Mutating a minibinder against ribose 5-phosphate isomerase B

The starting design was a 73-residue helical minibinder that laid its first two helices against ribose 5-phosphate isomerase B from Alphaproteobacteria. All structures and binding outcomes here were computed, and none was measured in an experiment.

Target sequence: MSIFIASDHAGFELKEYLQTQFNLLNLGTHNEESCDYPVFAKKLAIRLKNDDKGILICGTGIGMSIAANRFKNIRAALCFNEEMAKLARQHNDANILVLGARIISPETAKTCVEKFLSTDFEGGRHQRRLELIDI

Starting binder: GETERQAQAIIRVWRTYARRLERDPNPQSLEFVEKDIAQIEEYKRRSQGKNAAKFDEIIQAAKAALERRRRAQ

Folding the sequences together gives this model.
């Protein structure tokens, strides 16, 4: 299992910080120059294999969530707190955590990542609902 | 080195957050801001005096923002 991370320029500092806290594979951006978040959403989404997880960061997280969810087999969850990150795993089998660097604190981002990476999908009735989404 | 680069990444992200609290009154609960300050203080303590002035600047900015929000309530 690999854990990938990517951001645009707005998420750059938060991405660099999270790399000090977790063992993450950085897919860019690699500096703070203005860049286009859909490029990095795509780069991460096409790289993700079955058990892999991803983290995408932009200013609000909204753009990254929209862009990543265009890809088949991607369940990107925009989360503002650790309870959302936990539930995204438990109920929605999310494979990408999306964060808004201008919205949450670095501590909240860290706890979201911790919960996201440590929480298993519950299955059961939630699996049936995922099958309806995937049509 | 890598350890100093990690310290600077921590300092930069928290400095940016503290500046956001100063300029943007968009509220987080007082409890969340207090937790954030506690985390910055923990990083300062773990640094054992290294970068103390940078951490103090961040802590002072965050505490000032917290006090402003308490007065507005």
């Amino acid at each position: 299992m690999s854990i990938f991370i990517a951001s645009d320029h707005a998420g750059f500092e938060l991405k660099e910080y999270l790399q000090t806290q977790f063992n993450l594979l950085n897919l860019g951006t690699h500096n703070e120059e203005s860049c286009d978040y859909p490029v990095f959403a795509k780069k991460l989404a096409i790289r993700l294999k079955n058990d892999d997880k991803g983290i995408l960061i932009c200013g609000t997280g909204i753009g990254m969530s929209i862009a990543a969810n265009r890809f088949k087999n991607i369940r990107a969850a925009l989360c503002f707190n650790e309870e959302m990150a936990k539930l995204a795993r438990q109920h929605n089998d999310a494979n990408i955590l999306v964060l808004g660097a201008r919205i949450i604190s670095p501590e909240t981002a860290k706890t979201c990542v911790e919960k996201f990476l440590s929480t298993d999908f519950e299955g059961g009735r939630h699996q049936r609902r995922l099958e309806l989404i995937d049509i | 080195g890598e350890t100093e680069r990690q310290a600077q990444a921590i300092i930069r992200v928290w400095r940016t957050y503290a500046r956001r609290l100063e300029r943007d009154p968009n509220p987080q609960s007082l409890e969340f801001v207090e937790k954030d300050i506690a985390q910055i203080e923990e990083y300062k303590r773990r640094s054992q005096g290294k970068n103390a002035a940078k951490f103090d600047e961040i802590i002072q900015a965050a505490k000032a923002a917290l006090e402003r929000r308490r007065r507005a309530q």

Helix 1 supplied most of the interface, with binder Val13 nestled among target Glu13, Leu14, Tyr17 and Pro106. Helix 2 added hydrogen bonds to target Tyr17, Gln21 and Ser105. Each mutant was built on and compared with the best design so far, which I call the reference.

The first mutant had leucine in place of binder Asp36, a helix 2 residue hydrogen bonded to target Ser105. Predicted affinity was severely compromised. The leucine only grazed target Pro106 and the binder shifted, probably because a hydrocarbon side chain could not replace the polar anchor.

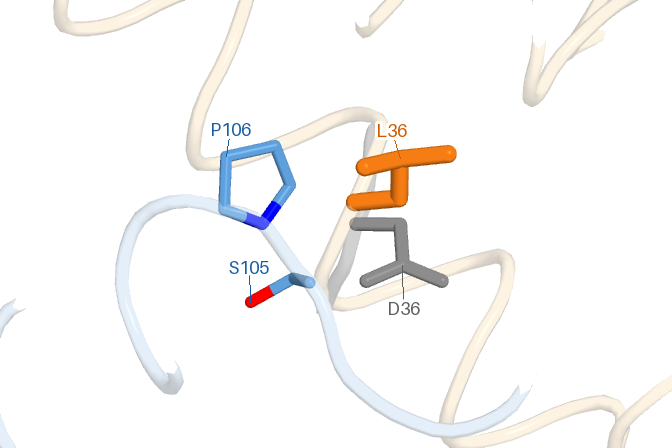
Leucine in place of Asp36 near target Ser105 and Pro106, with the old binder laid onto the new pose (old side chain gray, new orange, target residues blue). Each close-up shows one of several predicted models, with close polar atoms joined by dashes; the description keeps to bonds found in a majority of the models.

Next came leucine in place of Trp14, which rested against target Pro106 and Glu107 from helix 1. With this change, the binder was predicted to bind about equally well, and tryptophan stayed. Leucine merely brushed Pro106, suggesting that the large ring was dispensable.

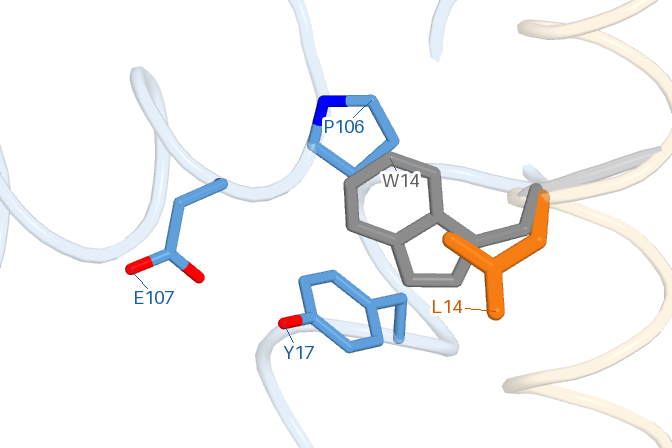
Leucine in place of Trp14, with target Tyr17, Pro106 and Glu107.

Leucine was also tried in place of Ile10, a helix 1 residue lying against target Tyr17. In predicted binding, this mutant was inferior to the reference. Leucine still met that tyrosine, but binder Ala9 lost target Glu16 and binder Tyr43 lost its bond to target Gln21. Isoleucine's branching may have helped seat its neighbors.

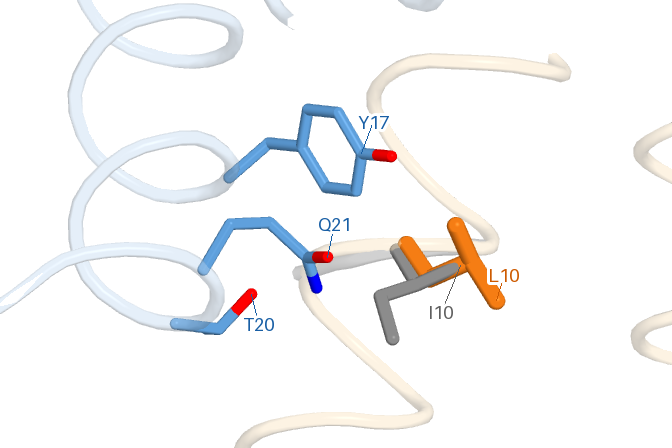
Leucine in place of Ile10, with target Tyr17, Thr20 and Gln21.

A double mutant put isoleucine in place of Trp14 and aspartate in place of Arg20. The tryptophan touched target Pro106 and Glu107, while the arginine bonded to the backbone of target Ala101, Arg102 and Ile104. Computed affinity fell sharply, and no reliable pose emerged. Aspartate cannot donate hydrogen bonds to backbone carbonyls, making it the likelier culprit, though neither mutation was tested alone.

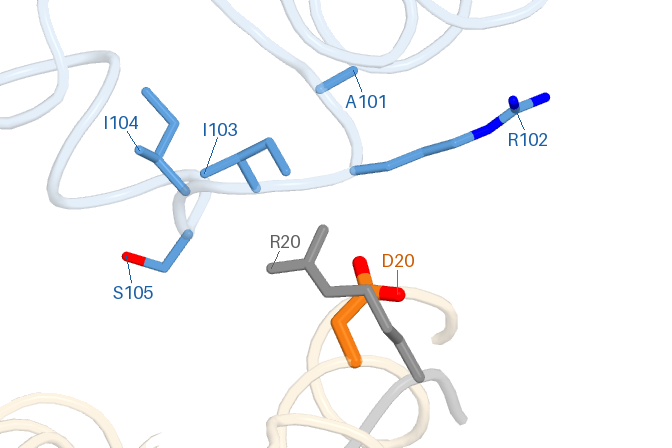
Aspartate in place of Arg20, laid onto the earlier pose beside target residues Ala101 to Ser105.

Tyrosine then went in place of Pro27, a binder loop residue without lasting target contact. The binder was now expected to bind far better, and this became the reference. Tyr27 lay against target Ile103 and Ile104 and bonded to the Ile104 backbone, which binder Arg20 released. Binder Gln28 also gained a bond to the Ile103 backbone, so the benefit plausibly came from bringing the loop into the interface.

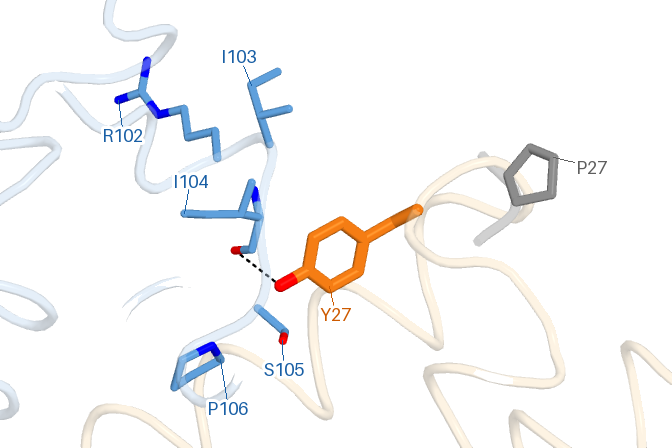
Tyrosine in place of Pro27 near target Ile103 and Ile104, with the old binder laid onto the new pose.

The following mutant had isoleucine in place of that Tyr27, opposite target Ile103 and Ile104. Its modelled binding fell below the reference. The new side chain only skimmed Ile103, suggesting that hydrophobicity without tyrosine's reach or hydroxyl was insufficient.

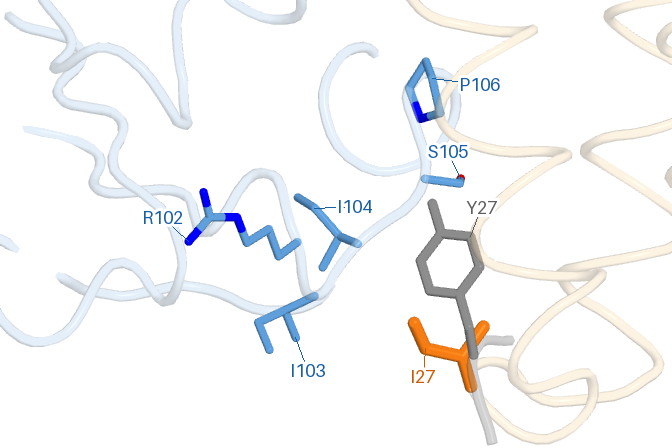
Isoleucine in place of Tyr27, with target Ile103 and Ile104.

On helix 1, leucine in place of Arg12 was paired with valine in place of binder Tyr17. The arginine lightly touched target Glu13 and Glu32, and the tyrosine covered target Ser105 and Pro106. Predicted affinity was greatly reduced. Leucine grazed Glu13, valine retained only Pro106, and binder Tyr27 lost its backbone bond. Lost aromatic packing, lost charge attraction or both could have been responsible.

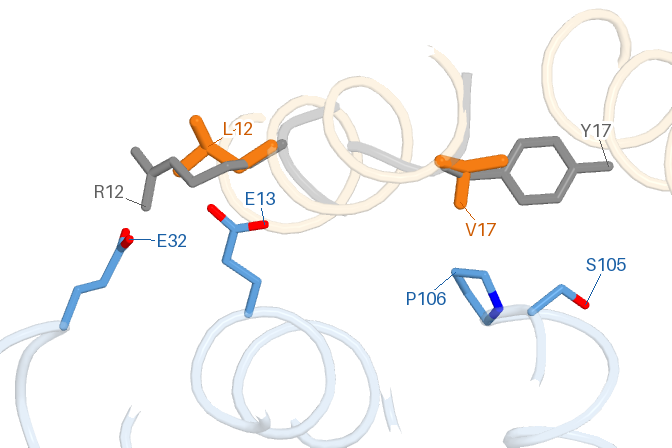
Valine in place of binder Tyr17 and leucine in place of Arg12, with target Glu13, Glu32, Ser105 and Pro106.

Tyrosine was next put in place of Thr16, which hydrogen bonded to target Glu13 from helix 1. So changed, the binder was predicted to bind worse. The ring made only glancing contact with target Ala101 and Arg102, and was probably too long to position its hydroxyl at Glu13.

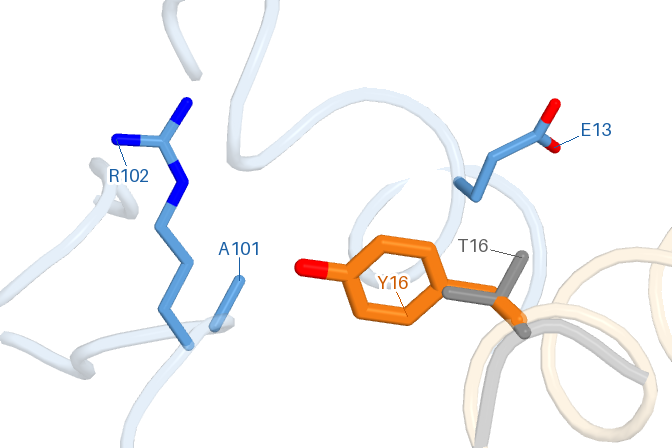
Tyrosine in place of Thr16, with target Glu13, Ala101 and Arg102.

Glutamate in place of Ile10 again altered a residue facing target Tyr17. For computed binding, it was inferior to the reference. Glutamate kept that contact and bonded to target Gln21, but binder Tyr43 lost Gln21 and binder Ala9 lost target Glu16. Leucine had caused the same losses, which pointed to shape more than charge.

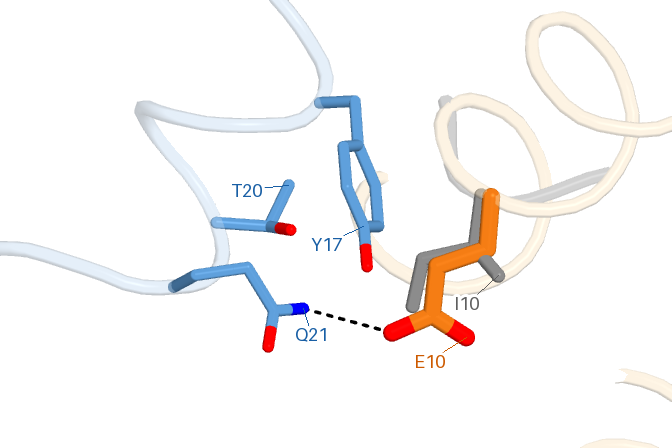
Glutamate in place of Ile10, with target Tyr17, Thr20 and Gln21.

Another pair put tyrosine in place of Glu2, which had no stable target contact, and histidine in place of Tyr43, which bonded to target Tyr17 and Gln21 from helix 2. Predicted affinity improved, and both mutations were carried forward. His43 kept the packing and hydrogen bond with target Tyr17, Tyr2 brushed Gln21, and binder Ile10 gained target Thr20. Helix 1 may have settled more closely, but neither mutation could be credited alone.

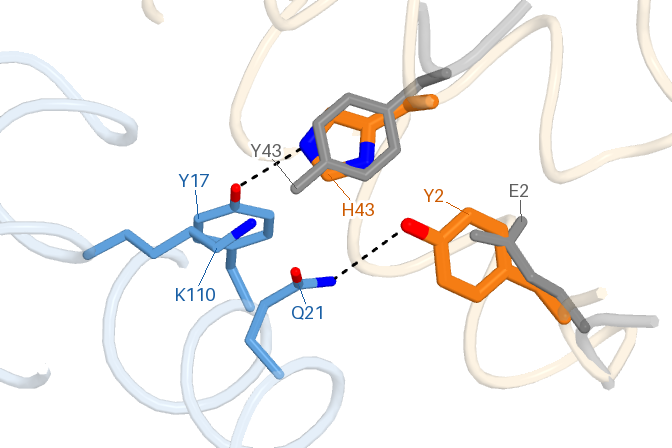
Histidine in place of Tyr43 and tyrosine in place of Glu2, with target Tyr17, Gln21 and Lys110.

Arginine went in place of Ala61, a helix 3 residue away from the interface. The binder was expected to bind about as well as before, and the reference stood. The arginine likewise found no partner on the target.

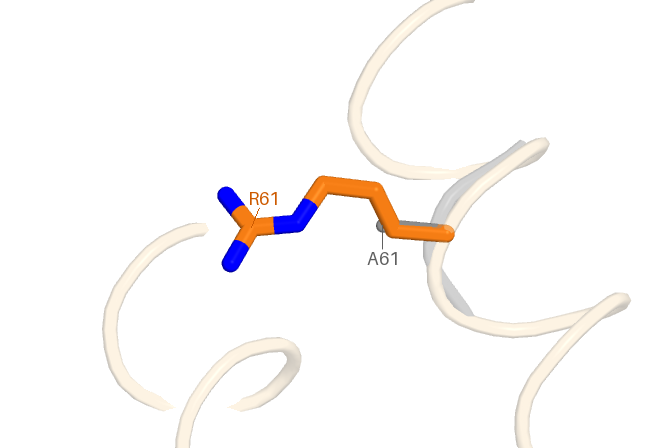
Arginine in place of Ala61, with no target residue near enough to draw.

Aspartate in place of Ser47 changed a binder loop position with no persistent target contact. Modelled binding was on par with the reference, so serine stayed. The added charge was presumably too distant to matter.

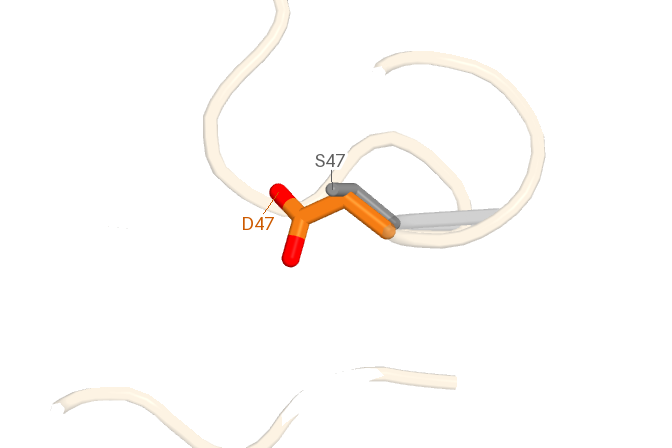
Aspartate in place of Ser47, with no target residue near enough to draw.

Tyrosine was then tried in place of Asp36, the partner of target Ser105. Predicted affinity dropped steeply. The ring scarcely reached target Glu107 and the Ser105 bond vanished, while new bonds from binder Tyr17 to the target backbone apparently failed to compensate. As with leucine, the result suggested a need for a compact hydrogen bonding group.

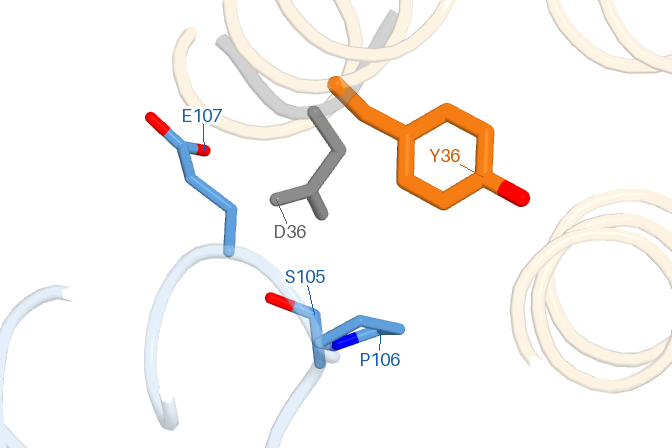
Tyrosine in place of Asp36, with target Ser105, Pro106 and Glu107.

One turn earlier on helix 2, glutamine went in place of Phe32, which had no regular target contact. This binder was predicted to bind better and became the reference. Gln32 hydrogen bonded to target Ser105, Glu107 and Thr108, a polar patch suited to an amide that both donates and accepts. That seemingly outweighed binder Tyr27 losing target Ile104 and binder Asp36 lying near the similarly charged Glu107.

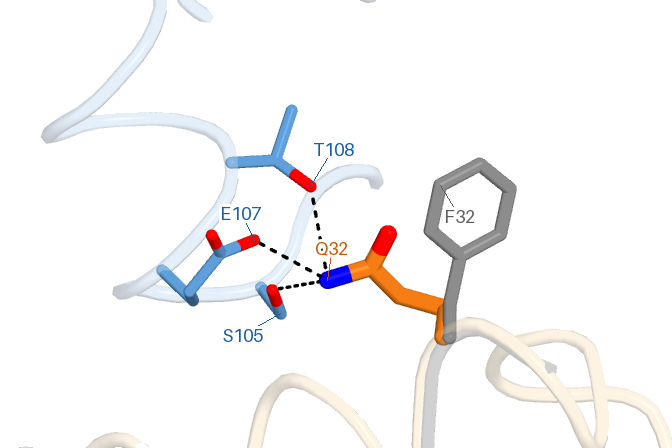
Glutamine in place of Phe32, with target Ser105, Glu107 and Thr108.

Methionine in place of Trp14 revisited the contact with target Pro106 and Glu107. In computed binding it roughly matched the reference and was not kept. Methionine lay against target Tyr17 and Pro106, again suggesting that a smaller hydrophobic residue could serve.

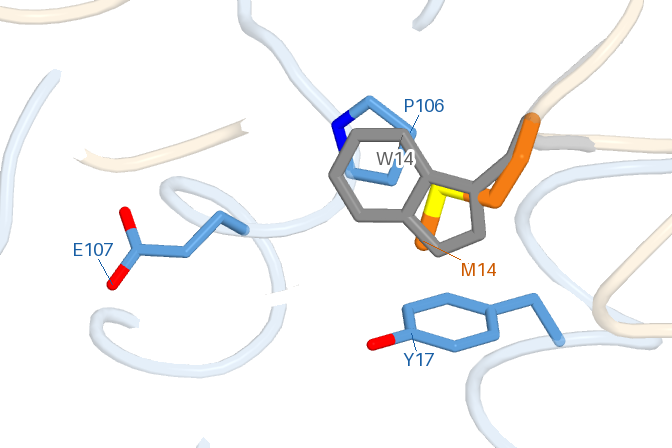
Methionine in place of Trp14, with target Tyr17, Pro106 and Glu107.

Threonine in place of Gln32 was combined with histidine in place of Asp36, changing both binder residues bonded to target Ser105. Predicted affinity was compromised. Histidine preserved its Ser105 bond and leaned on target Glu107, whereas threonine lost hold of the polar patch. Its shorter reach was a likely cause, although the pairing left this unproven.

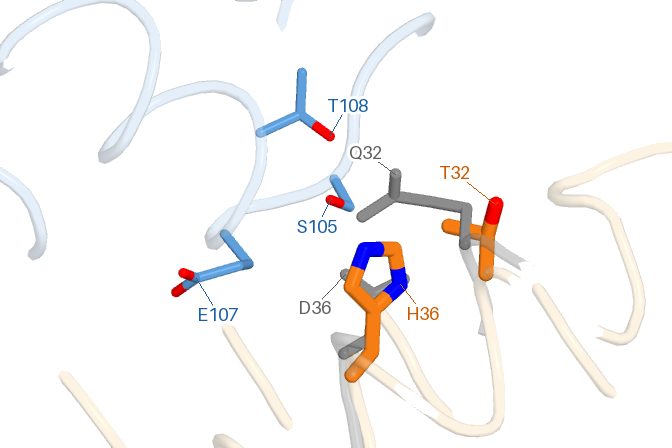
Histidine in place of Asp36 and threonine in place of Gln32, with target Ser105, Glu107 and Thr108.

Arginine was put in place of Ala9, which sat against target Glu16 from helix 1. The binder was expected to bind about equally well, so alanine remained. Arginine formed a salt bridge with Glu16 and touched target Thr20, but binder Val13 lost target Leu14, perhaps offsetting the gain.

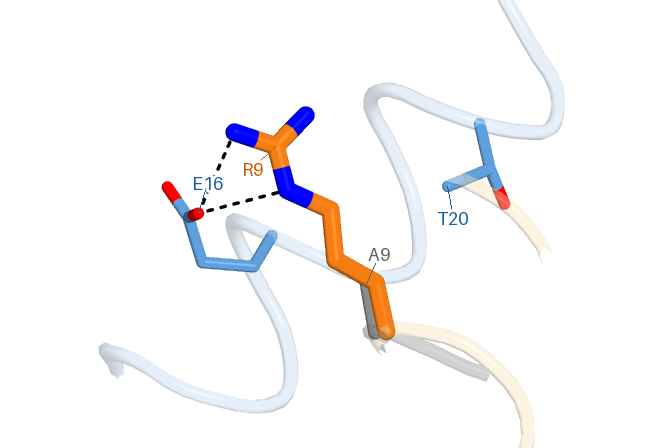
Arginine in place of Ala9, with target Glu16 and Thr20.

The best design overall carried Tyr2, Tyr27, Gln32 and His43, and was predicted to bind far better than the start, with a confidently modelled interface.

Final binder: GYTERQAQAIIRVWRTYARRLERDPNYQSLEQVEKDIAQIEEHKRRSQGKNAAKFDEIIQAAKAALERRRRAQ

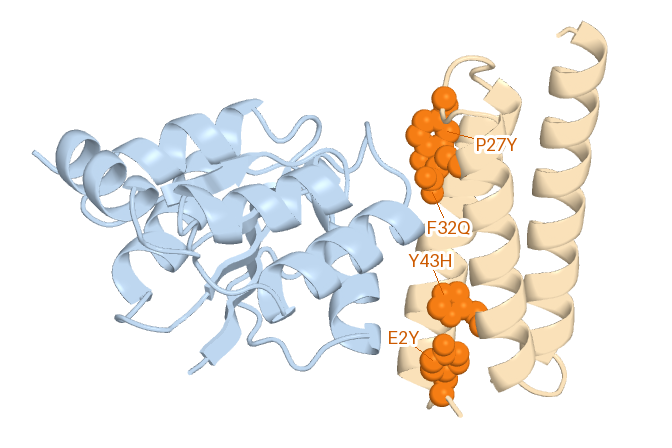
The final complex, with the target pale blue, the binder pale orange and side chains that differ from the start as orange spheres.

Taken together, the predictions favored a hydrophobic helix 1 face over target Tyr17 and Pro106, built from binder Ile10, Val13, Tyr17 and a tolerant position 14 that accepted tryptophan, leucine or methionine. Around it, the preferred design placed binder Arg12 and Thr16 at target Glu13, Arg20 at the backbone of target Ala101, and His43 at target Tyr17.

They also favored polar side chains of suitable reach at target Ser105, namely binder Gln32 and Asp36. Tyrosine was preferred at binder position 27, although its Ile104 contacts did not survive the arrival of Gln32, while neighboring Gln28 still held the target backbone. The predictions argued against leucine or tyrosine at binder position 36, a bulky ring at 16, reshaping Ile10 and, less certainly, replacing Arg12, Tyr17 or Arg20. Charges added away from the interface, or a salt bridge from position 9, brought no predicted benefit.